# Designing a Minibinder for a *Rhizorhapis* STAS/SEC14 Domain

The target is a STAS/SEC14 domain-containing protein from *Rhizorhapis*, shown here as a sequence that may be one domain of the whole.

Target sequence: MLSHRLDSKKGIVEIEIDGAADTKSYRTLITDMDQLIAANGKISVLEIVRDIGWLSPGIWWEDLGWSFRHLKDIARVAIVTDKSWIKPIVKMMAGVMSAEVATFALDELDKARSWIAR

Starting binder, 92 residues: DDDDDAADEELVEKFVDAFLGPDGDRREAYRLLERLFRRFRRRGLTIEEQAARLKELFYERYGDVLSDREMTRVYMFAIQVLAEFAAAEERQ

Predicted structure:
Amino acid sequence: MLSHRLDSKKGIVEIEIDGAADTKSYRTLITDMDQLIAANGKISVLEIVRDIGWLSPGIWWEDLGWSFRHLKDIARVAIVTDKSWIKPIVKMMAGVMSAEVATFALDELDKARSWIAR
Amino acid sequence: DDDDDAADEELVEKFVDAFLGPDGDRREAYRLLERLFRRFRRRGLTIEEQAARLKELFYERYGDVLSDREMTRVYMFAIQVLAEFAAAEERQ
């Protein structure tokens, strides 16, 4: 399941990933992120990864395309997860982004929320 | 050792040609990267080591050949394939 919420005044999107992502939830998220970028110029993203399920090929390609177009529109990314293999992936992506990027354990969620709001 | 490096480099060359070519064959590009990552796994490389080797293969060989935009495109695609490969391994 994919869910999100916005803090429109601070330009923050908080995303929760807990299993498989459905197309409707993904496209609603992208629409809201596009609107937030239009209003704020840059946004900050907090992404909570509890479990990773199947991602359809359509969402997979759409996510890559969106990310490429918006590499410079993201100020900060916080990844909150206990999955050890995500950290090297995040470090690779940080190398092509201008964003500040940090990783946190699931039990550090409050710390991540404080960090992303700075 | 030297033979492994040459085969890795050949796969990367074929991948770049498939991905950035005029007809852009995404399925072929994906298969070539799968072959590369299977070669890394057979050598016992961790996800961190595969990431480091991938960066080395792209930036040392193509750093002066591809534009920044082209390099970012191939690198982001390869990262996403590696992430899918790692996620699939976890689900097994």

Every structure here is a computed model, and every verdict on binding is read from such models, not from an experiment.

## A51K and A83G

The first variant makes two swaps in the starting design, which serves as the first parent. Ala51, on the binder's helix 3, rests against the target's Met92, and A51K replaces it with lysine. Ala83, on helix 4, lies against the target's Ile89, and A83G strips it to glycine.

Following A51K and A83G, this binder is predicted to bind the target much less tightly, so the parent stays as it is. The model finds no reliable placement, and no new contacts can be read. A long, charged lysine probably suits the nonpolar Met92 poorly, but glycine also gives up a contact, and the pair cannot be separated.

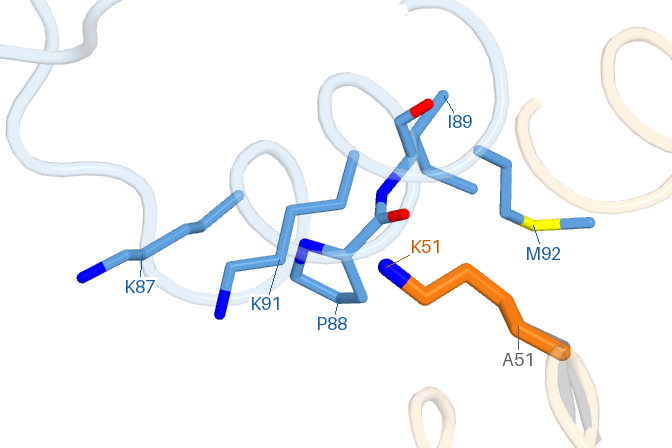
Close-up of A51K laid onto the earlier design's pose, with the old side chain in gray, the new one in orange, and the target's Lys87, Pro88, Ile89, Lys91 and Met92 in blue. In every panel, a dashed line is a polar contact in that particular model; only those that persist from model to model count as bonds in the text.

## R73K and Q80R

Both swaps fall on helix 4. Arg73 lies against the target's Phe68, and R73K keeps the positive charge on a different side chain. Gln80 touches the target's Trp60 and Leu64, and its side chain hydrogen-bonds to the backbone of Trp60. Q80R replaces it with arginine.

When R73K and Q80R are introduced into the parent, predicted binding to the target is improved, and the variant becomes the new parent. Lys73 still covers Phe68. Arg80 keeps Trp60 and Leu64, gives up the backbone hydrogen bond, and gains a salt bridge with the target's Asp63 and a hydrogen bond to Ser67. The new charge pairing at position 80 is a likely contributor, though the swaps are not tested apart.

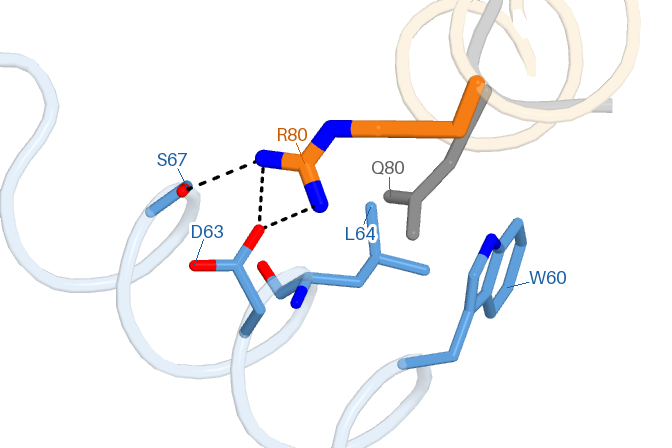
Close-up of Q80R with the target's Trp60, Asp63, Leu64 and Ser67.

## A51G

Position 51 returns, this time alone. In the parent, Ala51 on helix 3 touches the target's Met92 with its single methyl group, and A51G removes that group.

With A51G in place, the target is predicted to be engaged better than by the parent, and the glycine is carried forward. Gly51 keeps only a marginal contact with Met92. Nearby, the binder's Ile47 now reaches the target's Ile89, while Tyr75 loses Met92, Glu84 loses a hydrogen bond to Trp60, and Ala87 loses Ile52. More contacts vanish than appear, so the tally does not explain the gain. Perhaps the smaller residue lets helix 3 settle more comfortably.

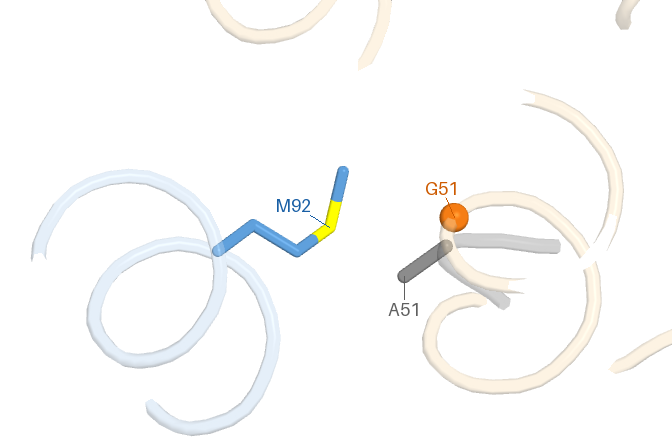
Close-up of A51G with the target's Met92.

## E48W and I79M

Glu48, on helix 3, sits against the target's Pro88, and E48W puts a large aromatic ring there. Ile79, on helix 4, nestles against the target's Met92 and Met93, and I79M trades its branched side chain for a longer, flexible one.

As far as binding the target goes, E48W and I79M together are predicted to be strongly detrimental, and the parent is kept. No trustworthy pose emerges, so neither new side chain can be assigned a partner. Tryptophan is much bulkier than glutamate and lacks its charge, which may matter here, but methionine could share the blame.

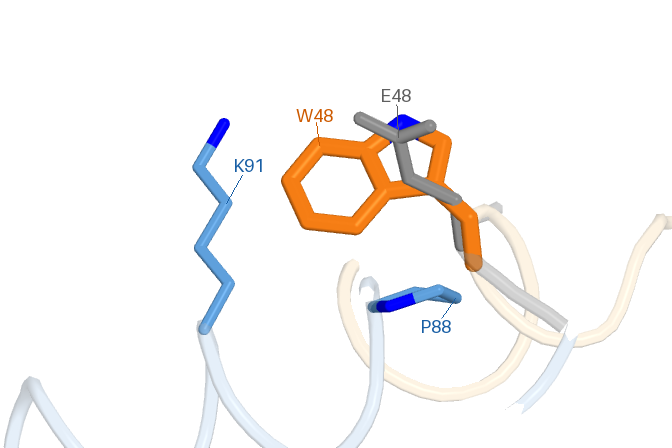
Close-up of E48W laid onto the earlier design's pose, with the target's Pro88 and Lys91.

## R69D

Arg69, on helix 4, has only a glancing contact with the target's Phe68. R69D reverses its charge.

In our computational screen, R69D is predicted to leave binding about unchanged, and the parent is not replaced. Asp69 makes no lasting contact with the target, while the binder's Arg27 and Tyr30 both come to rest on the target's Trp61. Since the original arginine contributes so little contact, even a reversed charge probably has little to disturb.

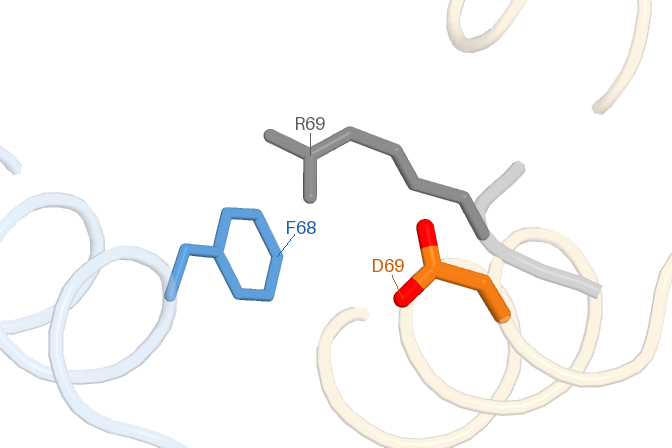
Close-up of R69D with the target's Phe68.

## E90F

Glu90, on helix 4, forms a salt bridge with the target's Lys83, lies along that same side chain, and hydrogen-bonds to the target's Trp85. It also sits near the target's Asp51, a like charge. E90F exchanges the acid for an aromatic ring.

Following E90F, this binder is predicted to bind the target much less tightly, and the swap is dropped. Phe90 does stack against Trp85, but the listed interactions with Lys83 and the hydrogen bond are gone. This is a single swap, so the loss belongs to it. Aromatic contact apparently does not make up for the missing charge and polarity.

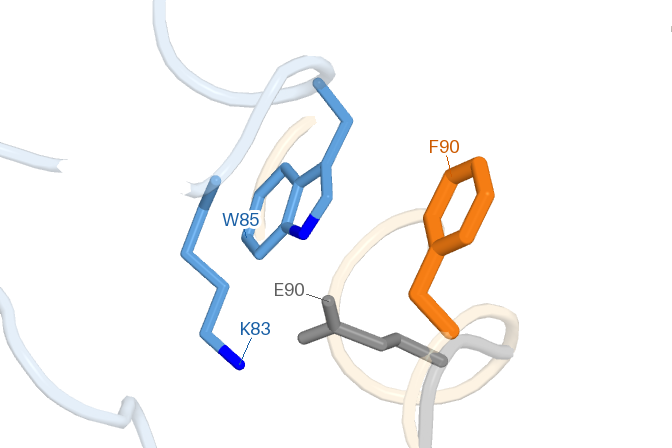
Close-up of E90F with the target's Lys83 and Trp85.

## F77N and I79L

Phe77, on helix 4, lies against three target residues: Trp60, Trp61 and Leu64. F77N puts a small polar side chain in its place. I79L, one helical turn's neighborhood away, swaps the isoleucine that meets Met92 and Met93 for leucine, an isomer with its branch point moved.

When F77N and I79L are introduced into the parent, predicted binding to the target is greatly weakened, and the parent stands. The model offers no dependable arrangement to inspect. Asparagine is a poor replacement for a large ring among nonpolar neighbors, which may account for much of the loss, but I79L is not tested separately.

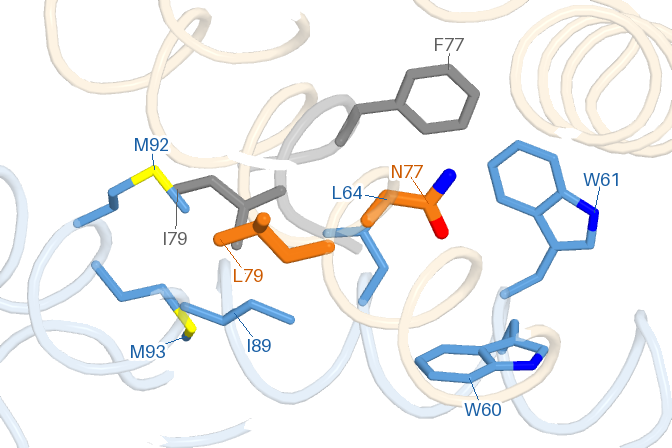
Close-up of F77N and I79L with the target's Trp60, Trp61, Leu64, Ile89, Met92 and Met93.

## R69I

Arg69 is still in the parent, grazing the target's Phe68 from helix 4. R69I replaces its charged chain with a branched, nonpolar one.

With R69I in place, the target is predicted to be engaged about as well as by the parent, which remains in use. Ile69 finds no stable partner on the target. Elsewhere, the binder's Ile47 meets the target's Trp85 and Arg80 touches Asp63. A nonpolar side chain presumably gains nothing where it has no surface to cover.

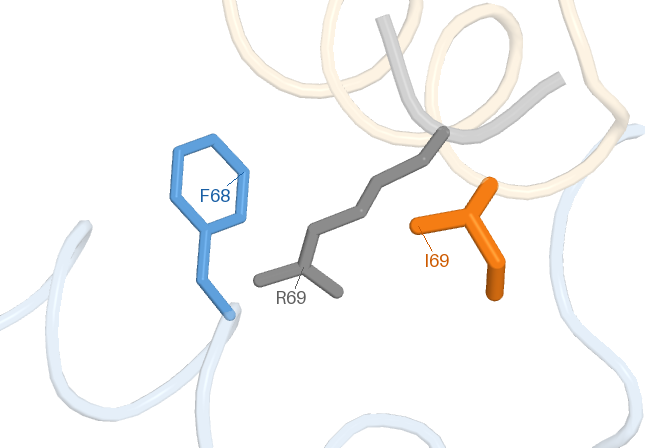
Close-up of R69I with the target's Phe68.

## E84T and A87V

Both positions lie on helix 4. Glu84 only brushes the target's Trp60, and E84T makes it shorter and uncharged. Ala87 rests against the target's Trp85, and A87V adds a little nonpolar bulk.

As far as binding the target goes, E84T and A87V together are predicted to be roughly neutral, so neither is adopted. Thr84 hydrogen-bonds to Trp60, Val87 touches Ile52 and Gly53 as well as Trp85, and the binder's Ile47 also reaches Trp85. These additions bring no overall gain, and the contacts do not show why.

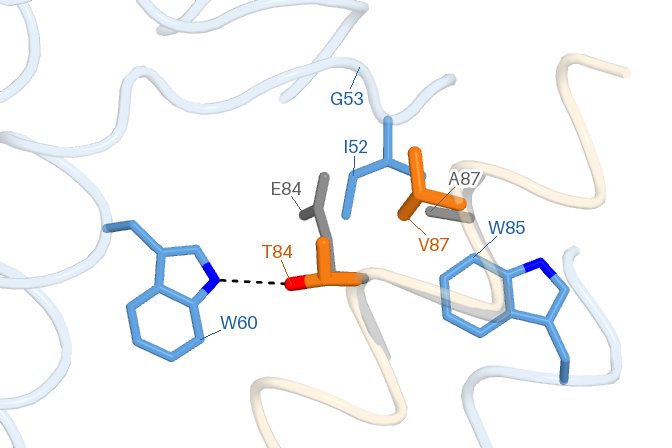
Close-up of E84T and A87V with the target's Ile52, Gly53, Trp60 and Trp85.

## E84I

Here position 84 changes alone. Glu84 has its slight contact with the target's Trp60, and E84I offers that ring a nonpolar side chain instead.

In our computational screen, E84I is predicted to leave binding about unchanged, and the parent continues. Ile84 now sits firmly against Trp60. The binder's Glu90 also touches Trp85 and its Arg91 forms a salt bridge with the target's Asp51, but Tyr30 lets go of Trp60. The new nonpolar contact may be partly offset by that loss.

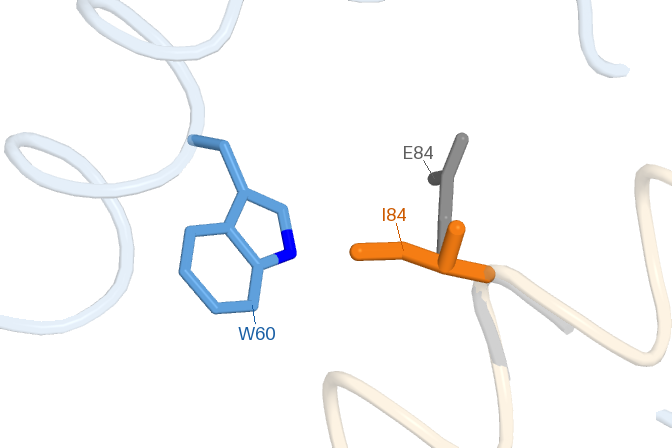
Close-up of E84I with the target's Trp60.

## R69T and I79V

R69T gives position 69, at the margin near the target's Phe68, a short polar side chain. I79V trims the isoleucine that meets the target's Met92 and Met93 by one carbon while keeping its branched shape.

Following R69T and I79V, this binder is predicted to bind the target about as tightly as the parent, and the parent is retained. Thr69 still only skims Phe68, Val79 holds both methionines, and the binder's Tyr75 gains Met92. Valine probably works because it remains nonpolar and similar in shape to isoleucine.

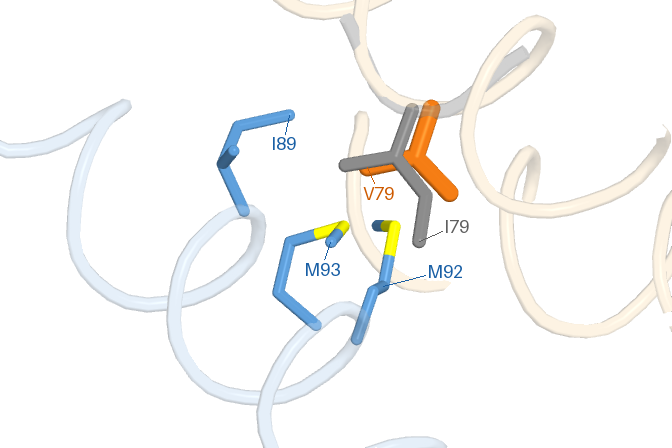
Close-up of I79V with the target's Ile89, Met92 and Met93.

## E48Q

Glu48, on helix 3, lies against the target's Pro88. E48Q keeps nearly the same size but removes the negative charge.

When E48Q is introduced into the parent, predicted binding to the target is greatly weakened, and glutamate stays. The model gives no credible pose. Because the swap stands alone and barely alters size, the lost charge is the natural suspect. Still, the parent's contacts show no charged partner for Glu48, so the cause remains open.

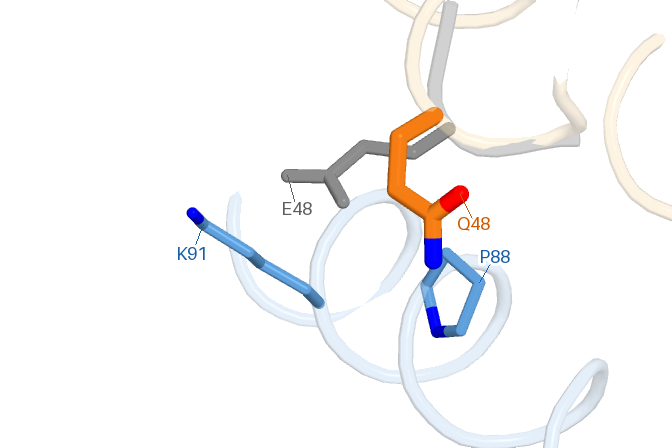
Close-up of E48Q laid onto the earlier design's pose, with the target's Pro88 and Lys91.

## R69P and A86D

R69P places proline at the lightly engaged position near the target's Phe68. Ala86, also on helix 4, sits against the target's Trp85, and A86D gives it a negative charge.

With R69P and A86D in place, the target is predicted to be engaged far worse than by the parent, and both are discarded. No usable placement results. Proline can disturb a helix, and aspartate brings charge to a contact made by a small nonpolar residue. Either could be responsible.

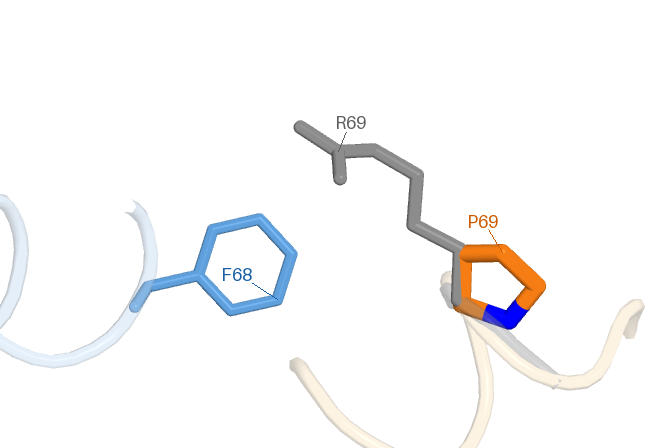
Close-up of R69P laid onto the earlier design's pose, with the target's Phe68.

## R26L and M76R

Arg26, on helix 2, lies against the target's Trp61, and R26L makes it nonpolar. Met76, on helix 4, fits among the target's Ser67, Phe68, Leu71 and Met93, and M76R brings a positive charge there.

As far as binding the target goes, R26L and M76R together are predicted to be strongly detrimental, so the parent holds. Leu26 still covers Trp61. Arg76 touches Leu71, Met93 and Val96 but loses Ser67 and Phe68, and the binder's Arg80 loses Leu64. Charge among mostly nonpolar target residues is a plausible cause, though R26L is not excluded.

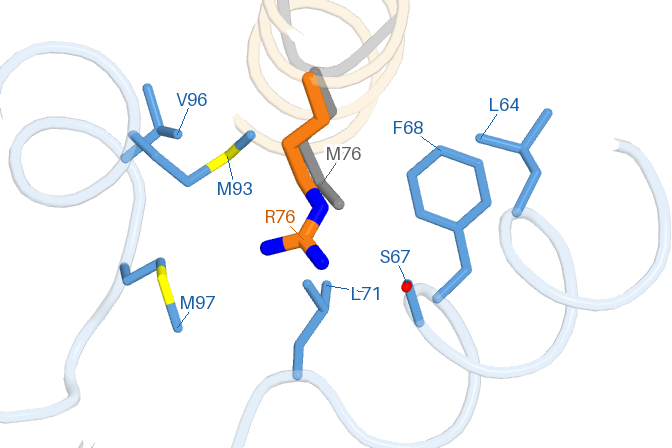
Close-up of M76R with the target's Leu64, Ser67, Phe68, Leu71, Met93, Val96 and Met97.

## M76F and A87L

M76F puts an aromatic ring where Met76 meets the target's Ser67, Phe68, Leu71 and Met93. A87L enlarges the small residue that rests on the target's Trp85.

In our computational screen, M76F and A87L together are predicted to weaken binding greatly, and the parent is unchanged. The modelled complex is too uncertain to yield contacts. Leucine adds considerable bulk at position 87, which may be hard to accommodate, but this variant alone cannot say which swap matters.

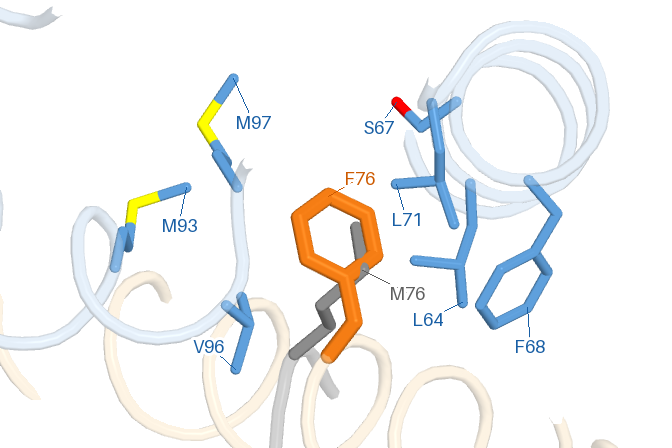
Close-up of M76F with the target's Leu64, Ser67, Phe68, Leu71, Met93, Val96 and Met97.

## A83P and E90Q

A83P substitutes proline for the helix 4 alanine that touches the target's Ile89. E90Q keeps roughly the size of Glu90 but removes the charge that pairs with the target's Lys83.

Following A83P and E90Q, this binder is predicted to bind the target much less tightly, and neither swap is kept. No pose is reliable enough to interpret. Proline within a helix and a lost salt bridge are both credible causes, and the variant does not distinguish them.

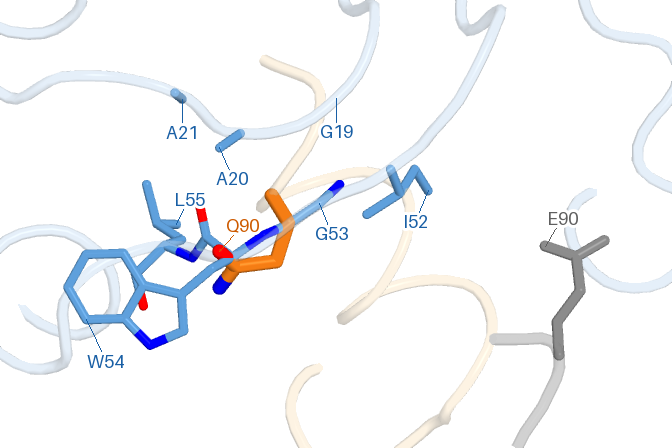
Close-up of E90Q laid onto the earlier design's pose, with the target's Gly19, Ala20, Ala21, Ile52, Gly53, Trp54 and Leu55.

## F77K and V81A

F77K replaces the ring that meets the target's Trp60, Trp61 and Leu64 with a charged chain. V81A, farther along helix 4, shortens a side chain that lies on Trp60.

When F77K and V81A are introduced into the parent, predicted binding to the target is greatly weakened, and the parent remains. The binder shifts in its modelled pose. Lys77 hydrogen-bonds through its side chain to the backbone of Trp60, Ala81 scarcely reaches that residue, and Arg80 loses Trp60, Leu64 and Ser67. One hydrogen bond seems a poor exchange for so much nonpolar contact, whichever swap starts the shift.

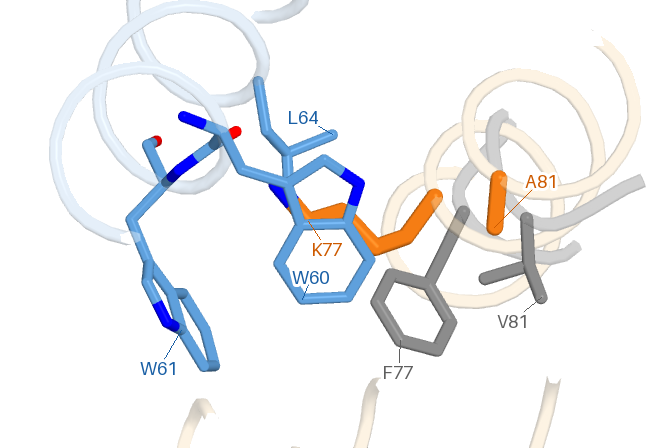
Close-up of F77K and V81A with the target's Trp60, Trp61 and Leu64.

## R26V and F77Q

R26V shortens the helix 2 residue on the target's Trp61 and removes its charge. F77Q swaps the aromatic ring against Trp60, Trp61 and Leu64 for a polar chain.

With R26V and F77Q in place, the target is predicted to be engaged far worse than by the parent, which is kept. Val26 touches Pro57 and Trp61, while Gln77 retains Trp60 and Leu64 but not Trp61. The binder's Phe19 gains Leu64 and Ala87 gains Ile52, yet Arg80 loses Trp60 and Leu64. Losing the ring at position 77 is a reasonable suspect, but the pair leaves it unproven.

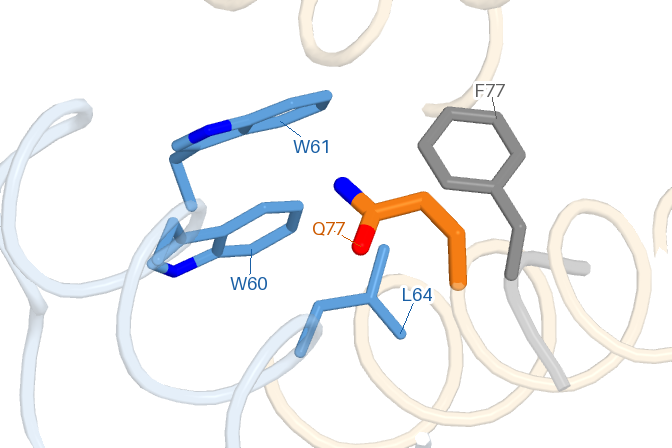
Close-up of F77Q with the target's Trp60, Trp61 and Leu64.

## M76F and E84R

M76F appears again, replacing the methionine among the target's Ser67, Phe68, Leu71 and Met93. Its companion is E84R, which reverses the charge of the residue that only grazes the target's Trp60.

As far as binding the target goes, M76F and E84R together are predicted to be beneficial, and the variant becomes the parent. Phe76 keeps all four neighbors and adds Leu64. Arg84 spans Trp54 and Trp60, and its side chain hydrogen-bonds to the backbone of Leu55. The binder's Tyr30 gains Trp61, and Ala87 and Ala88 gain Trp54, while Arg80 loses Trp60. Arginine's length and polarity plausibly suit this site, but credit for the gain is shared.

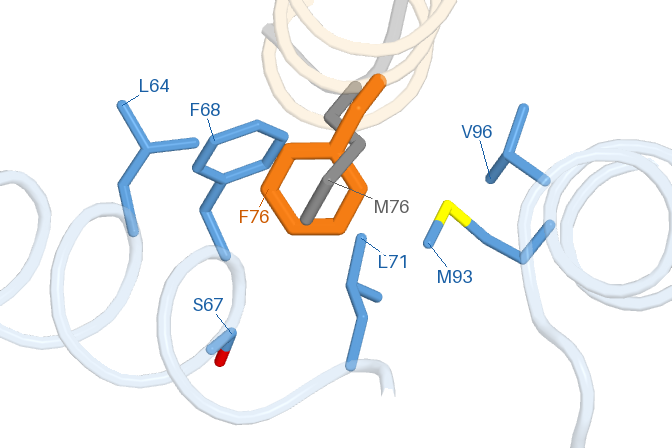
Close-up of M76F with the target's Leu64, Ser67, Phe68, Leu71, Met93 and Val96.

## The best design

This last variant is the overall best, and is predicted to bind far better than the starting design. It carries A51G, R73K, M76F, Q80R and E84R.

Final binder: DDDDDAADEELVEKFVDAFLGPDGDRREAYRLLERLFRRFRRRGLTIEEQGARLKELFYERYGDVLSDREMTKVYFFAIRVLARFAAAEERQ

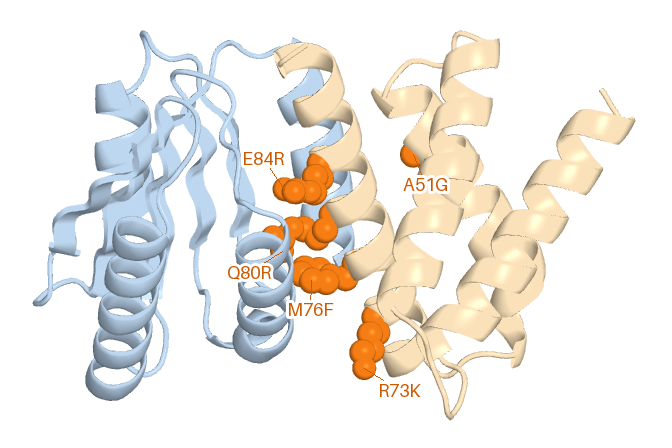
The whole final complex, with the target in pale blue, the binder in pale orange, and the side chains that differ from the start as orange spheres.

## What this target wants from a binder

The predictions favor a helix 4 that sets nonpolar side chains against the target's tryptophans and methionines and places charge only where it finds a partner. Position 77 favors phenylalanine against Trp60, Trp61 and Leu64: asparagine, lysine and glutamine all coincide with large predicted losses, though always beside a second swap. Position 76 favors a nonpolar residue. Phenylalanine does well with E84R but fails with A87L, and arginine fails with R26L. Position 79 favors a branched nonpolar residue, isoleucine or valine, while leucine and methionine appear only in losing pairs.

Charge matters at the edges. Glu90 is best kept for Lys83 and Trp85, as phenylalanine alone is predicted to be far worse. Arg80 can pair with Asp63 and bond to Ser67. Arg84 can reach Trp54, Trp60 and the backbone of Leu55, whereas isoleucine there is roughly neutral. Glu48 should also stay, although its contacts do not explain why.

Small residues suit several close approaches. Glycine is favored at position 51. Alanine is the safe choice at 83 and 86, where the swaps tried all sit in losing pairs, and at 87, where valine is tolerated beside E84T but leucine is not beside M76F. Position 69 is permissive to aspartate, isoleucine and, beside I79V, threonine, so it offers little to gain. Position 26 stays unresolved, since both of its swaps came with a disruptive-looking partner.

The main things to avoid, as the predictions have it, are polar replacements for Phe77, loss of the acids at 48 and 90, and proline in helix 4, with that last warning resting on paired swaps alone.